Designing a minibinder against dihydrofolate reductase

The target was dihydrofolate reductase from a Rhodobiaceae bacterium.

Target sequence: MKLDISIILARSSNNVIGHKNKLPWNIPGDLKYYKKVTMGKPIIMGRITHESIGKVLPGRLNIIVTKNHNYKKDDCIVVNTVDQALAVAKEFVKKNKLHEIFVIGGVQIYKSTMEDATKVYLTEVHKDYEGDKVIDSFDSNEWKEISRTYNAKSINEDSDYSFVILKRIKA

Starting minibinder sequence: ESEVFKIVLDDAEAILFPEERAEFFAAAKALEDLMDSGEIPKEDAEKILLSLARKDFQKMQALYYGGLASDQ

This is the structural model for those sequences.
């Protein structure tokens, strides 16, 4: 069975993904896309990410990774390792005849899952921003761009942006 | 009829959670009523709506992408 372990993120032209624990831009169109591609699927996140959200994201199996064995949260699955999170997510997708697991952050969870990731949903925000969190470029020998959709900003958006899908090339 | 209201309300319907969406629509309706009664100019109602939308949508971005921006 072909299974994708997908990372979803947005970054600026200068690779910024955050500043002072938030995104420096406002792009509702990216939130619509995020909701669309993740809906109905398991989403893996760290405890800090979940606490920043403050809610269980509706319509998706929320899986929280924390080293705190006493951490509990209603309507979520709490696990202690990334491997446990992936095992839970894999069982869920098998049971529900799905083929995709999402990793939604934070930075440590992305780092821990990058070697397992098969797909990246990358929103390129077409502007430079000041930021204290960045992400490395995706190596073109390792990742192939399979889709790109350009969006001009609306009156309610800060920048033009592109939805890019990268697929891992088997090494 | 305001294109700004149309765009912003469409965005809010798509991305806000039900409770936050209901609150936003109530605020947008109040702005529409003030605009329709002449109590505030259309341009001011639109600026206020955009400002309210930005606040709520930045909060939603923090909910969806907060882990990107945080250390954990």
């Amino acid at each position: 069975m072909k299974l994708d372990i997908s990372i979803i993120l947005a970054r600026s032209s200068n690779n910024v993904i955050g500043h002072k624990n938030k995104l420096p831009w406002n792009i509702p169109g990216d939130l619509k896309y995020y909701k669309k591609v993740t809906m109905g699927k398991p989403i893996i996140m760290g405890r800090i990410t979940h606490e920043s959200i403050g809610k269980v994201l509706p319509g998706r199996l929320n899986i929280i990774v924390t080293k705190n064995h006493n951490y509990k949260k209603d309507d979520c699955i709490v696990v202690n390792t990334v491997d446990q999170a992936l095992a839970v997510a894999k069982e869920f997708v098998k049971k529900n005849k799905l083929h995709e697991i999402f990793v939604i952050g934070g930075v440590q969870i992305y780092k821990s899952t990058m070697e397992d990731a098969t797909k990246v949903y990358l929103t390129e925000v077409h502007k430079d921003y000041e930021g204290d969190k960045v992400i490395d470029s995706f190596d073109s020998n390792e990742w192939k761009e399979i889709s790109r959709t350009y969006n001009a900003k609306s009156i309610n958006e800060d920048s033009d942006y592109s939805f890019v899908i990268l697929k891992r090339i088997k090494a | 009829e305001s294109e700004v209201f149309k765009i912003v309300l469409d965005d809010a319907e798509a991305i806000l959670f039900p409770e936050e969406r209901a609150e936003f629509f109530a605020a947008a309706k109040a702005l529409e009523d003030l605009m329709d009664s002449g109590e505030i100019p259309k341009e001011d109602a639109e600026k206020i709506l955009l400002s309210l939308a930005r606040k709520d949508f930045q909060k939603m971005q923090a909910l969806y992408y907060g882990g990107l921006a945080s250390d954990q």

Every structure and binding outcome here came from computation, and none was measured.

The first candidate made the substitution Q61E in the binder's third helix, and the binder was predicted to bind worse. Glutamine had hydrogen-bonded to the backbone of target residues W25 and I27. Glutamate kept only the I27 bond and lost contact with target N26, probably because a charged carboxylate cannot donate hydrogen bonds as an amide does. The starting design remained the parent sequence, the best so far and the base for the next candidate.

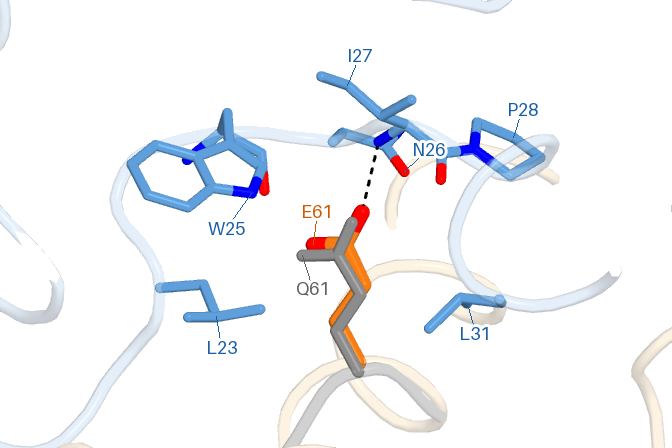
Q61E near target W25, N26 and I27, with the old side chain gray, the new one orange and target residues blue. In every panel, a dashed line is a polar contact in that particular model; a bond that most other predictions lack is treated as absent in the text.

The Y64F/A69Q variant, also in the third helix, performed on par with the parent sequence in the prediction and was not kept. F64 still lay against target L31 and Y34 but lost L57 and the hydrogen bond to Y34. Q69 reached further than alanine, meeting target N21 and bonding to the backbone of K22. The loss and the gain may have cancelled.

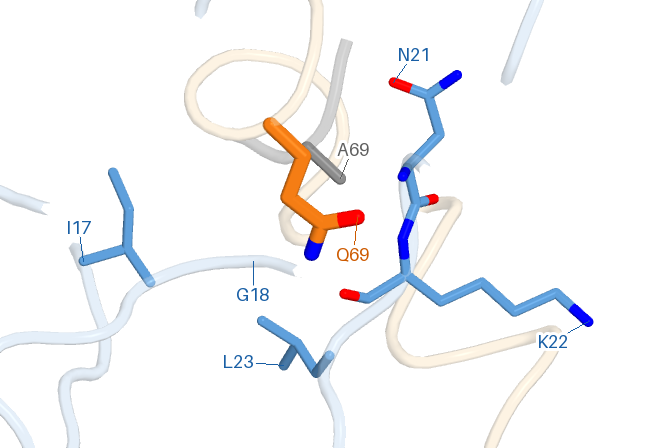
A69Q beside target N21, K22 and L23.

Q58M/D71S was predicted to be favorable for binding and became the parent sequence. In the third helix, M58 added target W25 to the existing N26 contact, a plausible fit for a flexible, nonpolar side chain. Position 71 only grazed the target before and after, though neighboring S70 now met target N21. Either substitution could have supplied the gain.

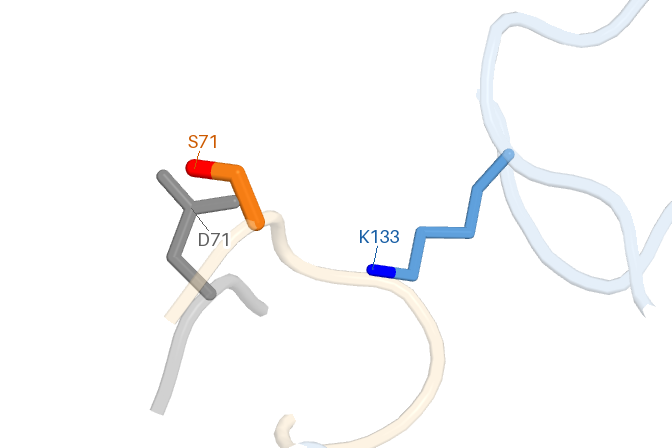
D71S with target K133.

The D11G variant showed reduced predicted binding and was dropped. From the first helix, D11 had touched target P28, formed a salt bridge with K32 and hydrogen-bonded to N156. Glycine kept none of this, and binder V8 and F57 also lost N156, suggesting that the aspartate helped anchor the whole patch.

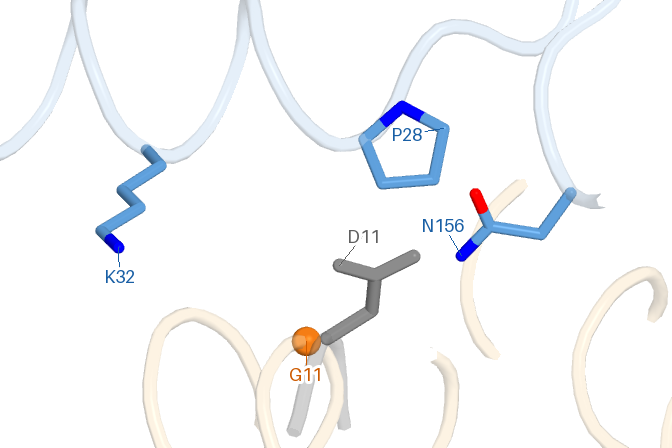
D11G with target P28, K32 and N156.

A14W, one helical turn along, was expected to weaken the complex and was not kept. Like alanine, tryptophan touched target K32 and bonded to K35 through its own backbone. The large ring found no new partner, but the contacts did not explain the decline.

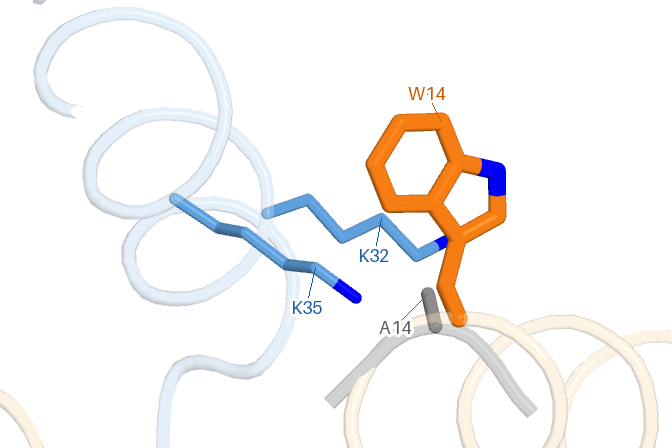
A14W beside target K32 and K35.

With G67S in the third helix, the binder was predicted to bind about equally well. Serine turned a glancing approach into contact with target T49 and added a hydrogen bond to the backbone of I104. That bond may only have repaid the cost of taking the hydroxyl out of water. The parent sequence kept its glycine.

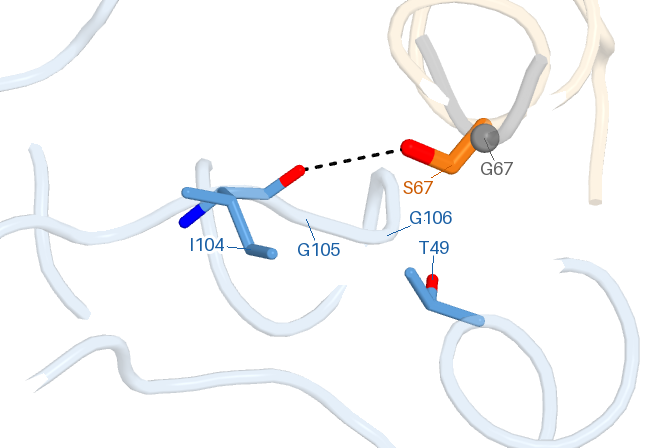
G67S near target T49 and I104.

The A69I variant outperformed the parent sequence in the prediction and replaced it. Alanine had reached only target K22, whereas isoleucine spread across I17, G18, N21, K22 and L23. Covering this strand and loop with a branched, hydrophobic side chain apparently outweighed the contacts that binder M58 and Q61 lost around target W25 and N26.

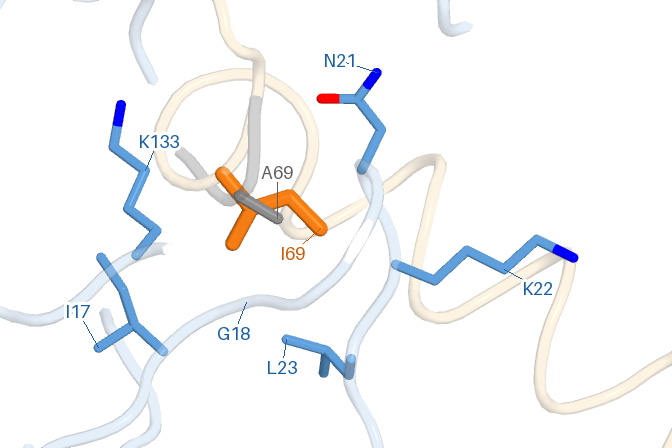
A69I with target I17, G18, N21, K22 and L23.

E20K/L68I was predicted to be neutral for binding and was not carried forward. In the second helix, the charge reversal removed a salt bridge with target K55. In the third, I68 retained target L9 and Y110 but lost I17. The salt bridge therefore seemed dispensable, and isoleucine a tolerable stand-in for leucine.

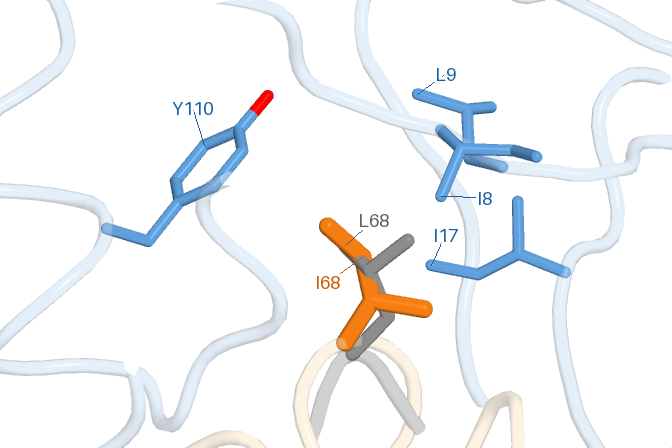
L68I with target L9, I17 and Y110.

The F17W/Q72W variant showed improved predicted binding and became the parent sequence. In the loop after the first helix, binder W17 added target I53 to its K55 and L57 contacts. At the C-terminus, glutamine had hardly reached the target, but W72 settled against I17, Y110, M114 and I135, a hydrophobic patch suited to a broad ring. Binder S71 also gained a hydrogen bond to the backbone of target G106. The larger change in contacts was at position 72, though neither tryptophan was tested alone.

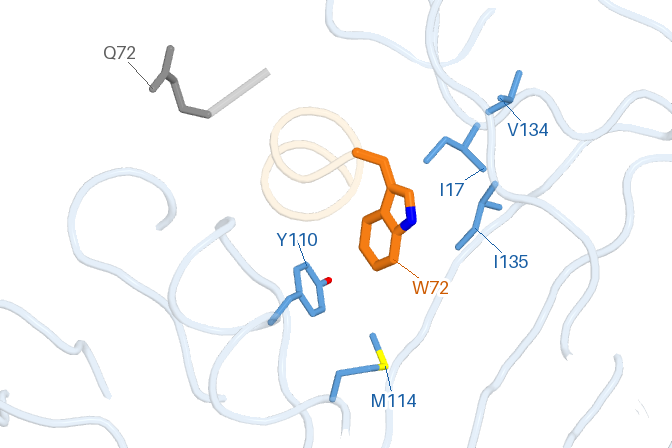
Q72W with target I17, Y110, M114 and I135, the old binder laid onto the new pose.

L63M/L68Y, both in the third helix, was expected to weaken the complex and was dropped. M63 loosened leucine's hold on target I53. Y68 kept the leucine contacts and added a hydrogen bond to the backbone of target A10, but binder W72 lost target Y110 and M114. The bulkier tyrosine may have crowded the tryptophan, although the methionine could also have contributed.

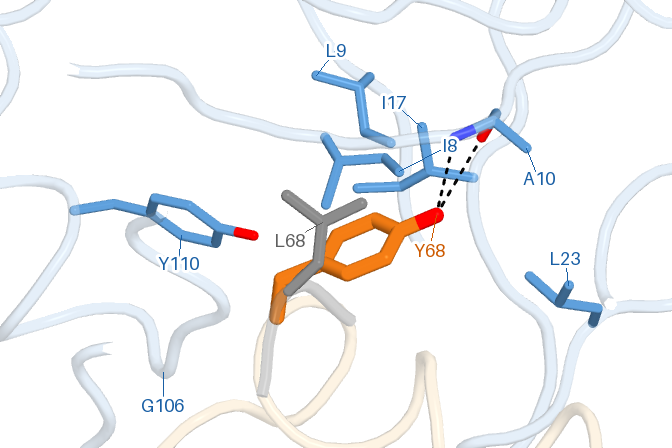
L68Y with target L9, A10, I17 and Y110.

With L68D/I69D, the binder was predicted to bind far worse, so the parent sequence stood. The pose shifted: position 68 left target L9, I17 and Y110, and position 69 traded its G18 and N21 to L23 contacts for a hydrogen bond to the backbone of G106. Two adjacent negative charges were probably too costly to bury where hydrophobic side chains had sat.

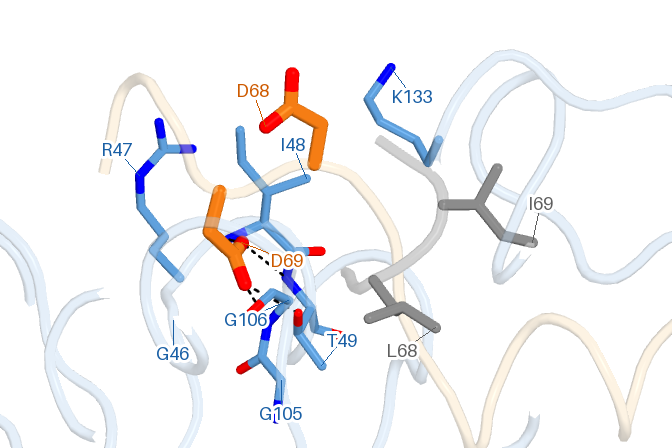
L68D/I69D with target I48, G106 and K133, the old binder laid onto the new pose.

The Q61F variant performed far worse than the parent sequence in the prediction and was discarded. The ring touched more of the target, including N26, I27 and P28, but lost the hydrogen bonds to the W25 and I27 backbone. As with glutamate, satisfying those backbone groups appeared to matter, and extra nonpolar contact did not compensate.

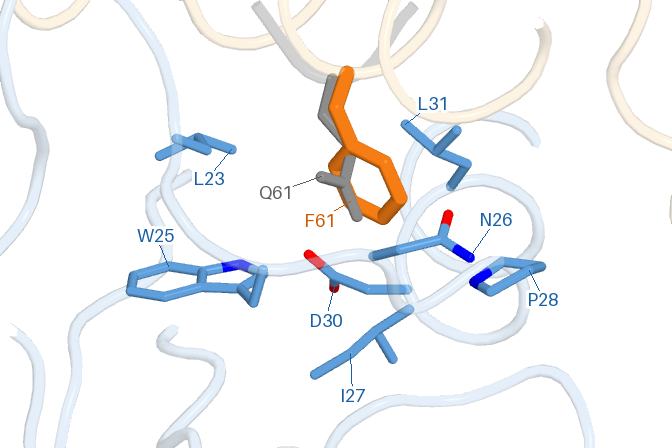
Q61F with target L23, W25, I27, P28 and L31.

I7S/S71D was predicted to be strongly unfavorable for binding and was not kept. In the first helix, the small, polar S7 lost target I155. D71 lost serine's hydrogen bonds to the backbone of target G106 and V107, along with its Y110 contact. A hydroxyl likely suited this spot better than a carboxylate, but the pairing left each substitution's share unknown.

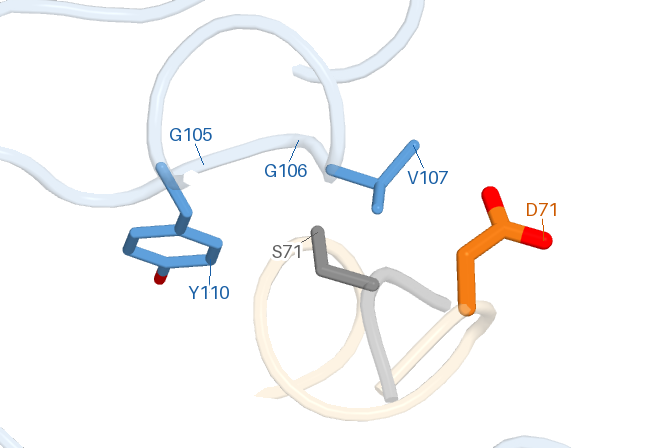
S71D with target G106, V107 and Y110.

The Y65R variant showed sharply reduced predicted binding and was dropped. This third-helix tyrosine had sat among target L9, A10, L23 and Y34 while hydrogen-bonding to D30. Arginine kept those neighbors and formed a salt bridge with D30. Even so, a flexible, charged side chain was probably a poor replacement for a ring in such nonpolar surroundings.

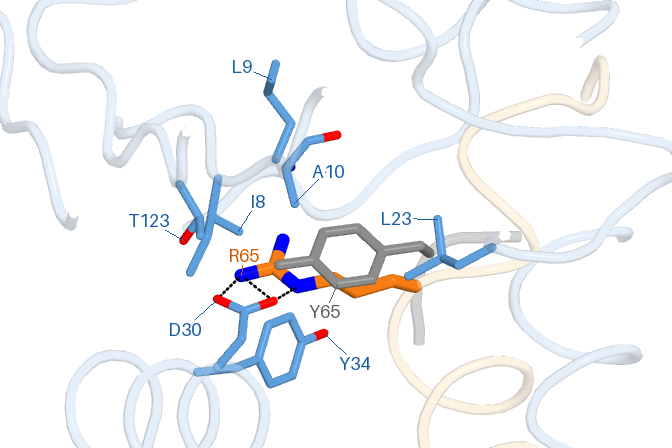
Y65R with target L9, A10, L23, D30 and Y34.

M58H/L68A was expected to weaken the complex greatly, and the parent sequence stayed. H58 moved from target N26 to K22 and L23, bonding to the L23 backbone. A68 kept only target Y110, giving up L9 and I17, while binder Q61 lost its bond to target W25. Shrinking the leucine plausibly left a hydrophobic gap, though the histidine may have shared the blame.

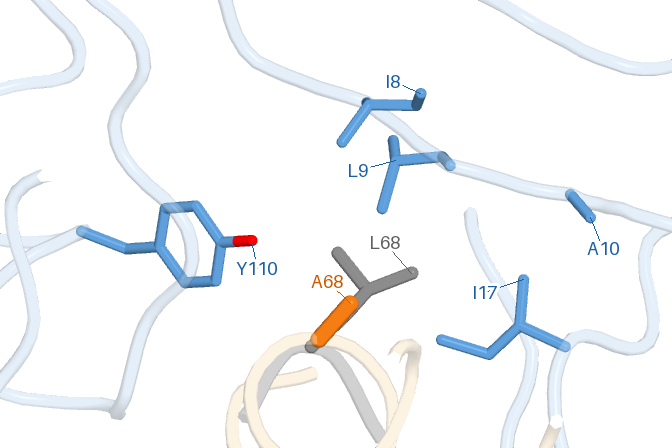
L68A with target L9, I17 and Y110.

With Q61E/Y64V, the binder was predicted to bind worse, and the pair was not adopted. E61 again lost the bond to the target's W25 backbone, and this time L23 contact too. The shorter V64 held target Y34 but no longer reached L31 or L57. Since Q61E alone had already hurt an earlier parent sequence, the valine's effect was unclear.

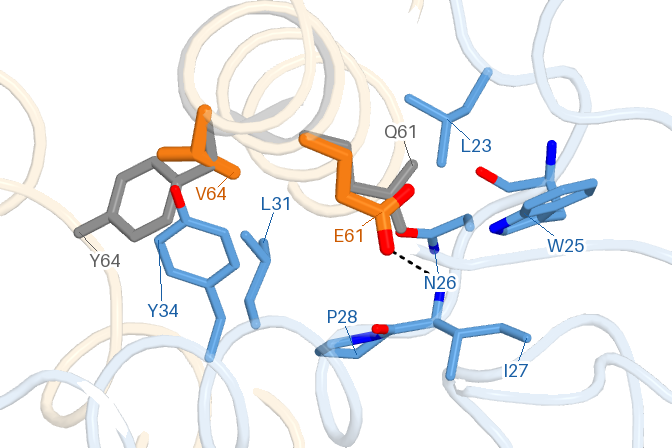
Q61E/Y64V with target L23, W25, I27, L31 and Y34.

The Q61W variant performed far worse than the parent sequence in the prediction and was discarded. Tryptophan added contacts with target N26, I27 and D30 but made neither of glutamine's backbone bonds. Binder Y64 and S71 also lost hydrogen bonds, to target Y34 and G106, hinting that the bulk disturbed how the third helix sat.

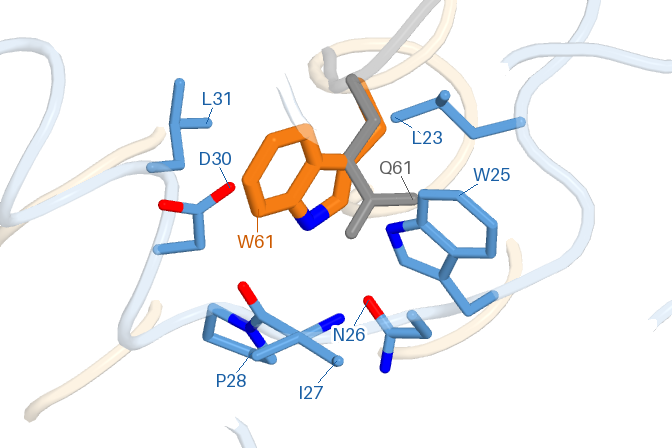
Q61W with target L23, W25, N26, I27 and D30.

The best design overall carried F17W/Q58M/A69I/D71S/Q72W. It was predicted to bind far better than the start, with a confidently modelled interface.

Best design sequence: ESEVFKIVLDDAEAILWPEERAEFFAAAKALEDLMDSGEIPKEDAEKILLSLARKDFMKMQALYYGGLISSW

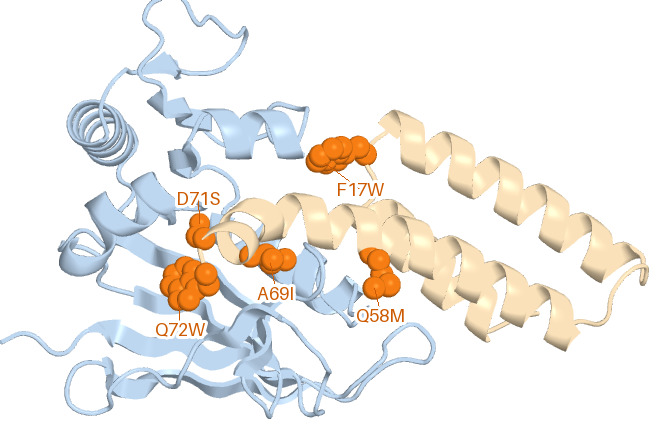
The whole final complex, with the target pale blue, the binder pale orange and side chains that differ from the start as orange spheres.

The predictions favored a binder whose third helix supplied most of the interface, with a few well-placed polar groups. The clearest preferences were glutamine at 61 for the backbone of target W25 and I27, tyrosine at 65 for the nonpolar pocket around target D30, and, from the first helix, aspartate at 11 for target K32 and N156.

Around these, the predictions favored hydrophobic coverage, most directly isoleucine at 69 against target G18 and N21 to L23. Paired substitutions gave less certain support to leucine or isoleucine at 68 against target L9 and Y110, tryptophan at 72 by target Y110, M114 and I135, tryptophan at 17 by target I53 and L57, methionine at 58 by target N26, and serine at 71 for the target's G106 and V107 backbone.

The predictions disfavored negative charge at 61 or at 68 and 69 together, arginine at 65, aromatic rings at 61, glycine at 11 and tryptophan at 14. A new hydrogen bond or salt bridge did not by itself improve predicted binding; the clearest gains came with added nonpolar contact that kept the polar anchors in place.